A methionine on one of the target's helices lay at the heart of this site, surrounded by side chains from a nanobody's CDR1 and CDR3 loops. The target was a DUF6894 family protein from Sphingomonas.

Target sequence: MPRYRLHLRNEHIDSPDQEGVDLPDLHAARAMAVAGIRDVLAHEVQKGAIDLRGHVDITDDSGGVLETIQFRNAALVIGDSRPQSD

Starting nanobody: QVQLQESGGGLVQAGSSLRLACAATGSTFRIFLMGWYRQAPGKQRGMVAIILSDGSAEYADSVKGRFTISRDNAKNTVYLQMNSLKPEDTATYYCHAVVRPLGSRRRSYQSYWGQGTQVTVSS

Folding the sequences together gives this model.
Amino acid sequence: MPRYRLHLRNEHIDSPDQEGVDLPDLHAARAMAVAGIRDVLAHEVQKGAIDLRGHVDITDDSGGVLETIQFRNAALVIGDSRPQSD
Amino acid sequence: QVQLQESGGGLVQAGSSLRLACAATGSTFRIFLMGWYRQAPGKQRGMVAIILSDGSAEYADSVKGRFTISRDNAKNTVYLQMNSLKPEDTATYYCHAVVRPLGSRRRSYQSYWGQGTQVTVSS
Repeated sequence: MPRYRLHLRNEHIDSPDQEGVDLPDLHAARAMAVAGIRDVLAHEVQKGAIDLRGHVDITDDSGGVLETIQFRNAALVIGDSRPQSD
Repeated sequence: QVQLQESGGGLVQAGSSLRLACAATGSTFRIFLMGWYRQAPGKQRGMVAIILSDGSAEYADSVKGRFTISRDNAKNTVYLQMNSLKPEDTATYYCHAVVRPLGSRRRSYQSYWGQGTQVTVSS
């Protein structure tokens, strides 16, 4: 199985994935990135806020970026009539 | 360790339905995601469906509208309902899971495969 790394990033924060995870394909890597983002958002909501400006970079083991998943795109926000900024 | 046990495969006629099940057993784990993959002779193993813990799902284009993945979190079991089966669906179907051991402080996600269950669709 290929090894993927899922790095949390924004303009101010770089939280690299030092271990990685063996996954069968990019479909599994994408699903895991979305689940991980949702875990982060769930934890932060306990502190009264959600910062949707971050993203996860999915890389191979050599560091090549295969796909980027925006926090904003990992969960549907319902009941907020304000325009969202990327 | 975690063991994945598939069931529900068999030989059926085209147009029939089957329901596959995959039960996760073993040491105490939290299931992070589960999915179904399939491999026909001479082909690479390919994604069929993936389901997250919240029930959201992704499907391969070739099965969308015919197959439905679901999960029972209380039983640590994922299901694949396969409707309108075609001879092209003939393959060994493998369950895949990503788990996180309870109590671990590391990012210690681990992938597991089941042994596979054969689905054969005759015309």

Numbering runs sequentially along each chain rather than following an antibody scheme, and every substitution was in the binder. All structures were predicted, and every binding outcome was inferred from them without measurement.

## Trial 1

R107N, Y109G and S111D changed CDR3, where Arg107 touched target Leu6 and Asp17, Tyr109 lay against Met32, and Ser111 touched Met1 and hydrogen-bonded to the Asp22 backbone. A large predicted loss followed. The variant could not be placed reliably, perhaps because so much of the loop's grip went at once.

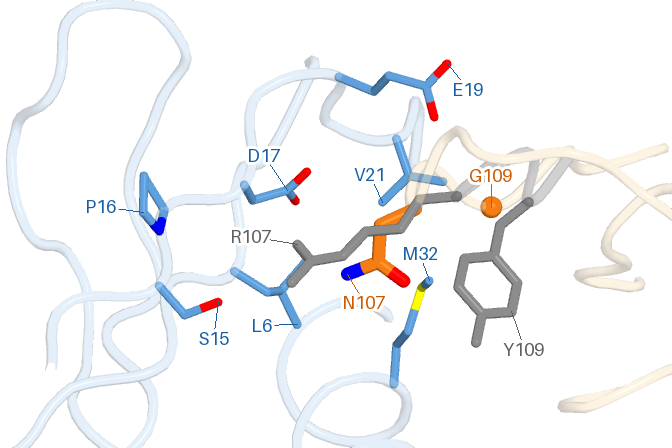
R107N and Y109G, overlaid on the earlier pose near target Leu6, Asp17 and Met32, with old side chains gray, new ones orange and target residues blue. Here and below, any dashes link polar atoms that lie close in one sampled model; the text counts only contacts that most of the models share.

## Trial 2

D54R, R106L and Y109F replaced a CDR2 salt bridge to target Arg38, an arginine without steady contacts, and the tyrosine on Met32. Predicted binding held level. Arg54 only grazed Asp39, Leu106 stayed free, and Phe109 packed against Val21 and Met32, suggesting that the bridge and the tyrosine hydroxyl were dispensable here.

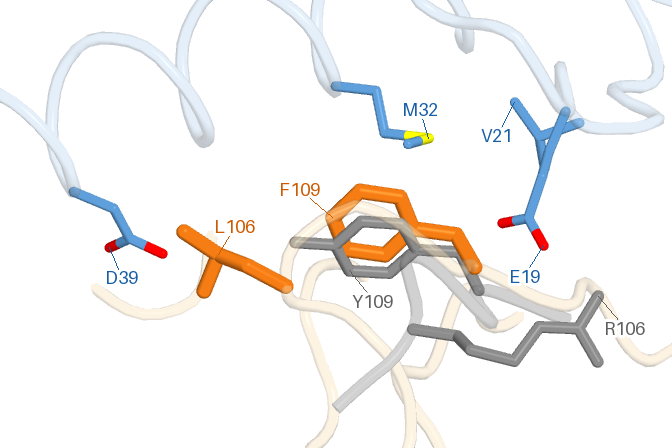
Y109F and R106L with target Glu19, Val21, Met32 and Asp39.

## Trial 3

S56D and S108V altered a CDR2 serine hydrogen-bonded to target Arg38 and a CDR3 serine brushing Glu19. The pair was predicted to boost binding and was carried forward. Asp56 formed a salt bridge with Arg38, while Val108 packed against Glu19. Either charge pairing or fuller packing could have helped.

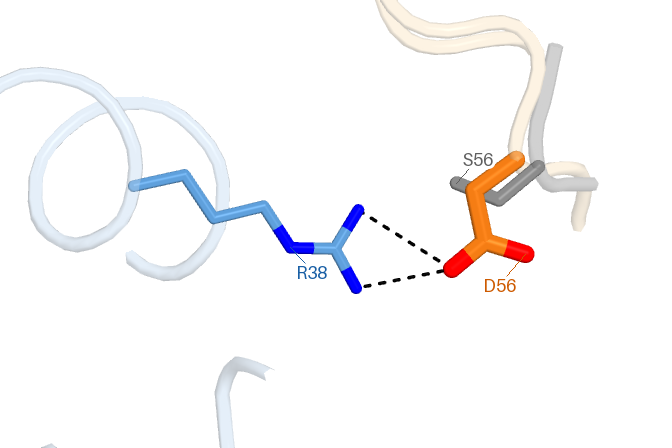
S56D beside target Arg38.

## Trial 4

E58D shortened a CDR2 acid that hydrogen-bonded to target His27. Predicted binding was essentially unchanged, so Glu58 stayed. Asp58 scarcely reached the histidine, implying that the bond contributed little.

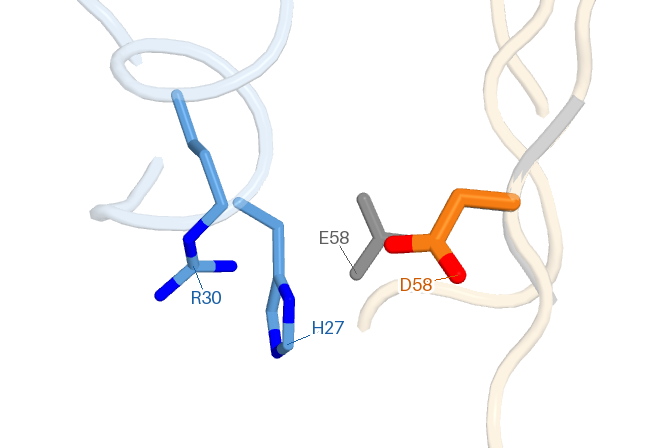
E58D with target His27 and Arg30.

## Trial 5

V99A trimmed a CDR3 residue with no lasting target contact. It brought a predicted gain and joined the best design so far. Ala99 made no contact either, but binder Ser111 regained its packing against target Met1, so the loop may have settled differently.

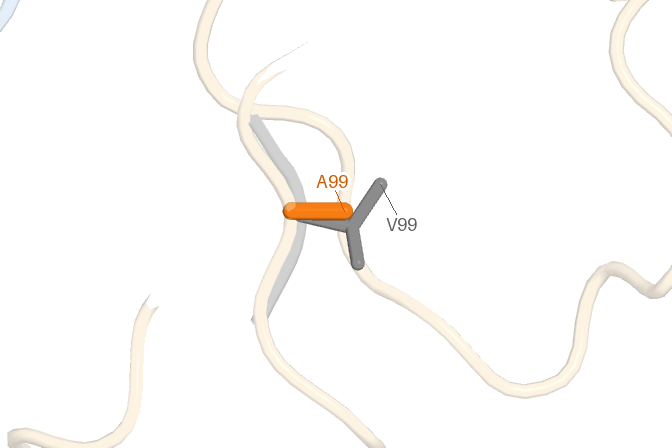
V99A, with no target residue close enough to draw.

## Trial 6

G103R added a long, charged side chain at a CDR3 position that did not engage the target. The prediction hardly moved, and Gly103 remained. Arg103 found no steady partner, probably facing solvent.

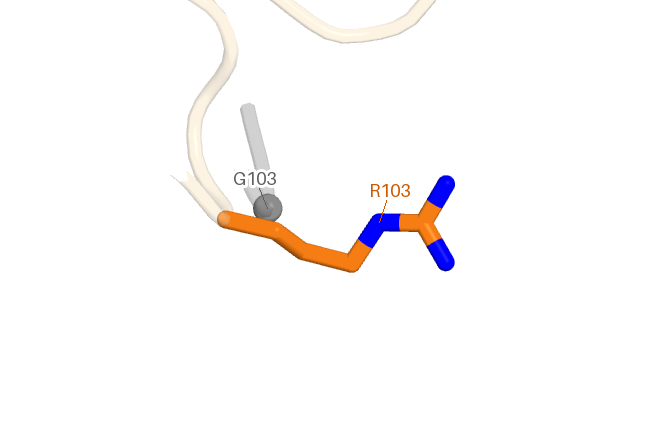
G103R, with no target residue near enough to show.

## Trial 7

D56M and H96S replaced an aspartate paired with target Arg38 and a CDR3 histidine resting on Pro24. Together they were predicted to diminish binding greatly. Met56 lost contact, Ser96 barely reached the proline, and binder Leu33 slipped from target Ala31 and Met32 toward Ala28. Lost charge pairing and lost packing were both plausible causes.

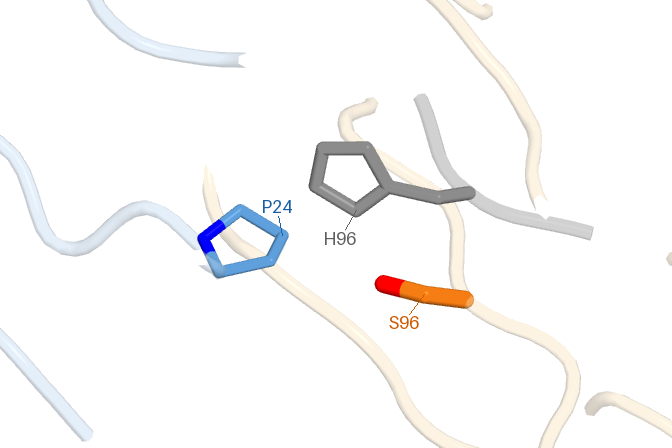
H96S beside target Pro24.

## Trial 8

T28N and F32P in CDR1 came with G103R in CDR3. Of the old residues, only Phe32 touched the target, by now just skimming Asp39. The predicted gain was large, and all three entered the best design so far.

Pro32 packed against target Met32, while Asn28 and Arg103 stayed clear. Binder Leu33, Glu58 and Val98 gained packing on Ala28, His27 and Leu23, respectively. Proline restricts the backbone and may have seated CDR1 more snugly, although its effect was not isolated.

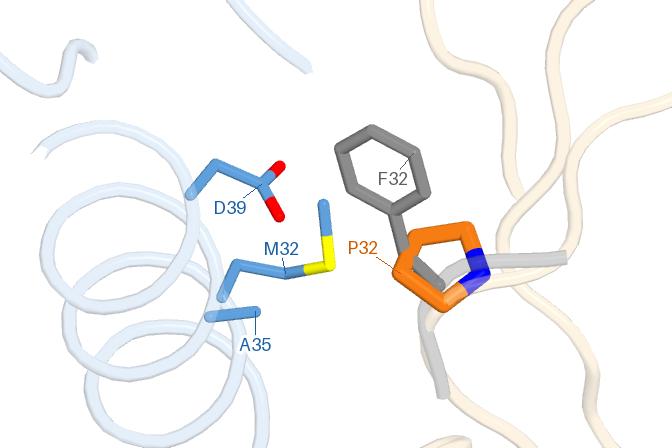
F32P with target Met32, Ala35 and Asp39.

## Trial 9

D56Y, Q110V and S111E changed the aspartate bridging to target Arg38, a glutamine grazing Val21, and the serine on Met1 and Asp22. The result was a steep predicted loss. Tyr56 lay against Ala31 and Arg38, Val110 lost touch, and Glu111 kept Met1 but not the backbone hydrogen bond. Packing apparently could not replace those polar interactions.

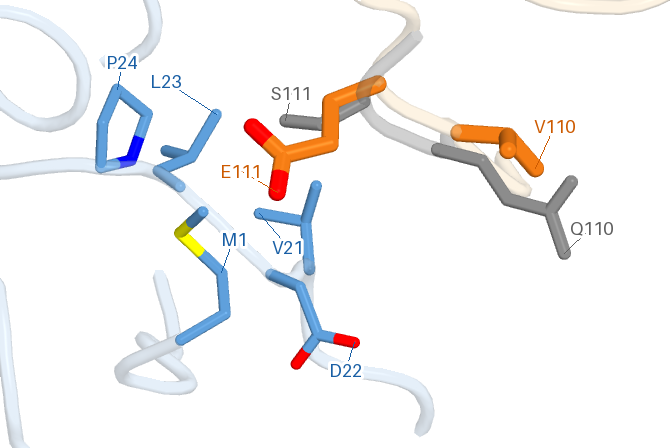
S111E and Q110V with target Met1, Val21 and Asp22.

## Trial 10

Y109F removed the hydroxyl from the ring on target Val21 and Met32, and S111T added a methyl beside Met1 and Asp22. These small changes were predicted to diminish binding sharply. Both residues kept their contacts, but the pose shifted. Since Phe109 had been tolerated in trial 2, crowding by the branched threonine was a possible cause.

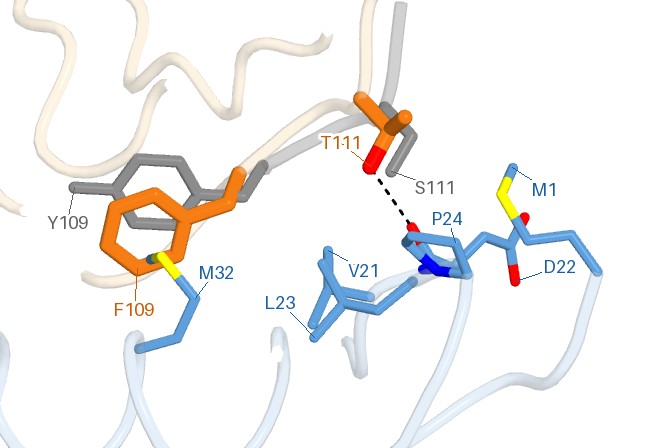
Y109F and S111T with target Met1, Val21, Asp22 and Met32.

## Trial 11

I50L reshaped a CDR2 residue against target His27, and Y109Q replaced the ring on Val21 and Met32. With no real predicted change, neither was kept. Leu50 held His27, while Gln109 retained only Val21. A new salt bridge from binder Arg100 to target Asp39 may have offset lost packing.

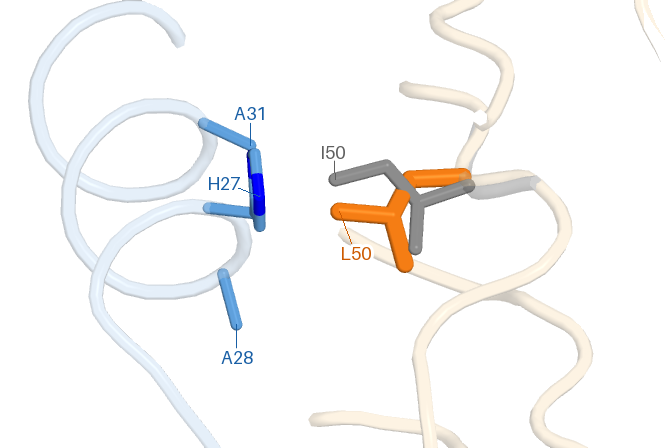
I50L with target His27, Ala28 and Ala31.

## Trial 12

L52Q, D54E and Y109H altered a CDR2 leucine on target Ala31 and Ala35, an aspartate paired with Arg38, and the tyrosine on Val21 and Met32. A heavy predicted loss resulted. In a different pose, Gln52 merely brushed Pro24 and Ala28, Glu54 had no partner, and His109 added contacts with Asp17 and Gly20. Polar glutamine may have suited the alanine patch poorly.

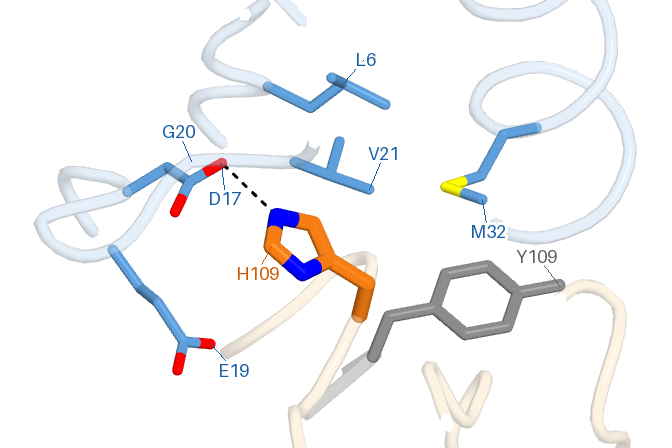
Y109H near target Asp17, Val21 and Met32, with the old binder laid onto the new pose.

## Trial 13

P32F restored phenylalanine where proline touched target Met32, and V98N changed a CDR3 valine on Leu23 and Met32. The combination was predicted to diminish binding substantially. Phe32 lay against Asp39 instead, while Asn98 kept the valine's partners. Leaving Met32 and placing an amide against nonpolar side chains could each have been costly.

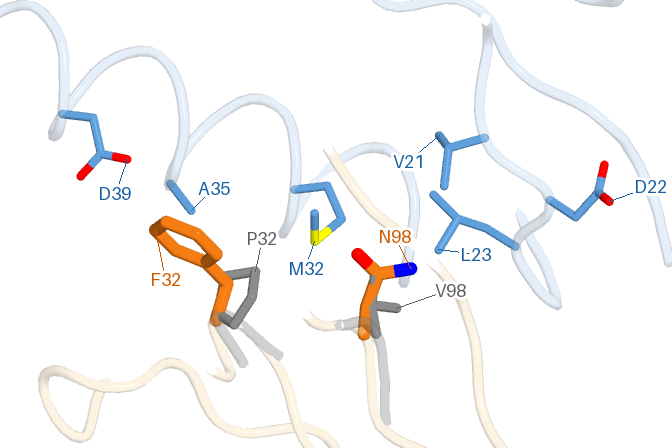
V98N and P32F with target Leu23, Met32 and Asp39.

## Trial 14

L52F, D54I and S111N replaced residues touching target Ala31 and Ala35, Arg38, and Met1 and Asp22, respectively. Again the predicted loss was large. The pose shifted, with Phe52 on Val34 and Arg38, Ile54 unengaged and Asn111 on Val21. Binder Pro32 and Leu33 both left target Met32, perhaps displaced by the added bulk.

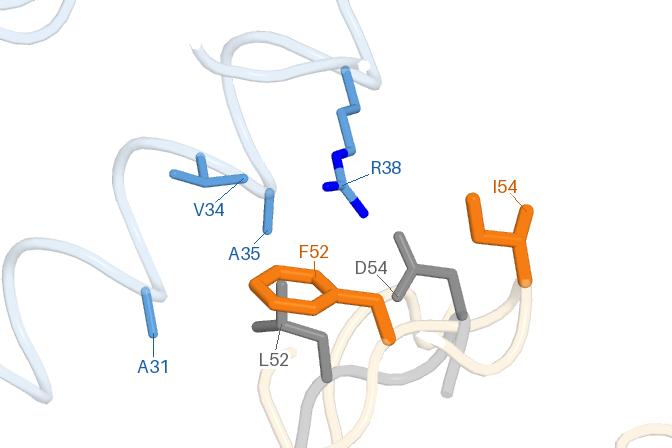
L52F and D54I with target Ala31, Val34, Ala35 and Arg38.

## Trial 15

D56E lengthened an acid paired with target Arg38, Y109M replaced the ring on Val21 and Met32, and S111N enlarged the serine on Met1 and Asp22. They produced a major predicted loss. All three kept their interactions, so the contacts did not explain it.

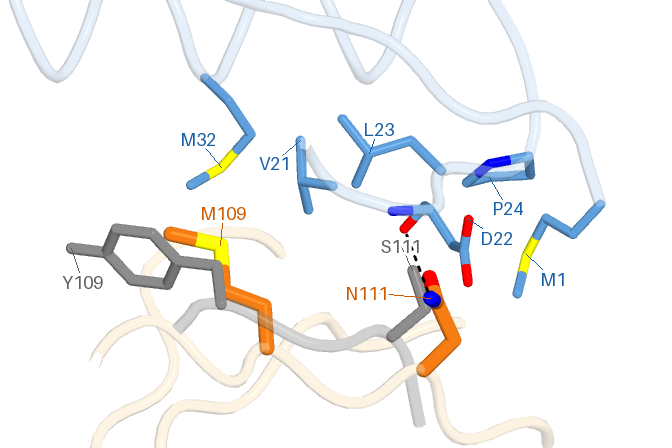
S111N and Y109M with target Met1, Val21, Asp22 and Met32.

## Trial 16

R30K and L33I changed CDR1 residues that formed a salt bridge with target Asp39 and packed on Ala28, Ala31 and Met32. Predicted binding stayed about the same, and neither was adopted. Both contacts persisted, presumably because charge and hydrophobic character were conserved.

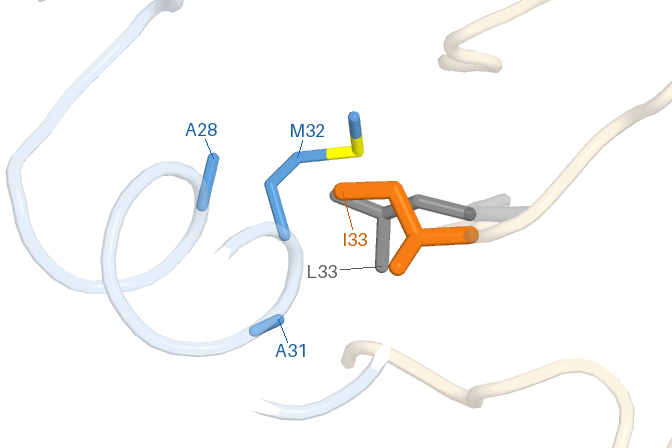
L33I with target Ala28, Ala31 and Met32.

## The design and its site

The best design came from trial 8 and carried T28N, F32P, S56D, V99A, G103R and S108V. It showed a large predicted gain over the start, with a confidently modelled interface.

Final sequence: QVQLQESGGGLVQAGSSLRLACAATGSNFRIPLMGWYRQAPGKQRGMVAIILSDGDAEYADSVKGRFTISRDNAKNTVYLQMNSLKPEDTATYYCHAVARPLRSRRRVYQSYWGQGTQVTVSS

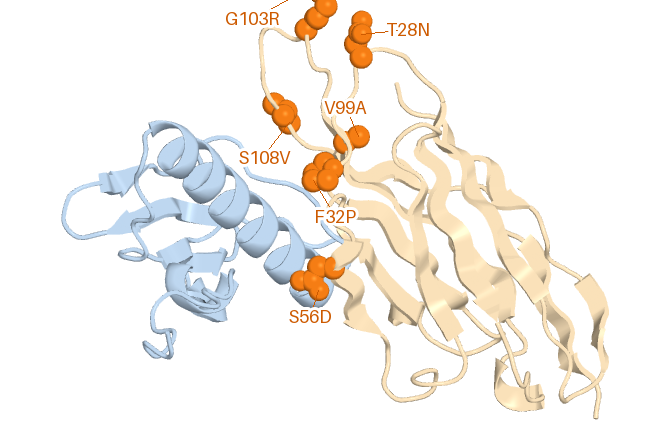
The final complex, with the target pale blue, the binder pale orange and substituted side chains as orange spheres.

The predictions favored nonpolar packing around target Met32 and the helix's alanines, supplied by binder Pro32, Leu33 (or isoleucine), Leu52, Val98 and Tyr109. At the edges they favored complementary charges: aspartate at binder position 56 facing Arg38, supported by the more dispensable Asp54, and arginine or lysine at 30 facing Asp39. Along the target's loops, binder Tyr37, His96 and Trp113 covered Pro24, Val108 met Glu19, and little Ser111 reached the Asp22 backbone.

The predictions argued against enlarging Ser111, replacing Asp56 or Leu52, shrinking His96, or making position 98 polar. Each of those changes came with others, however, so these cautions remained inferences.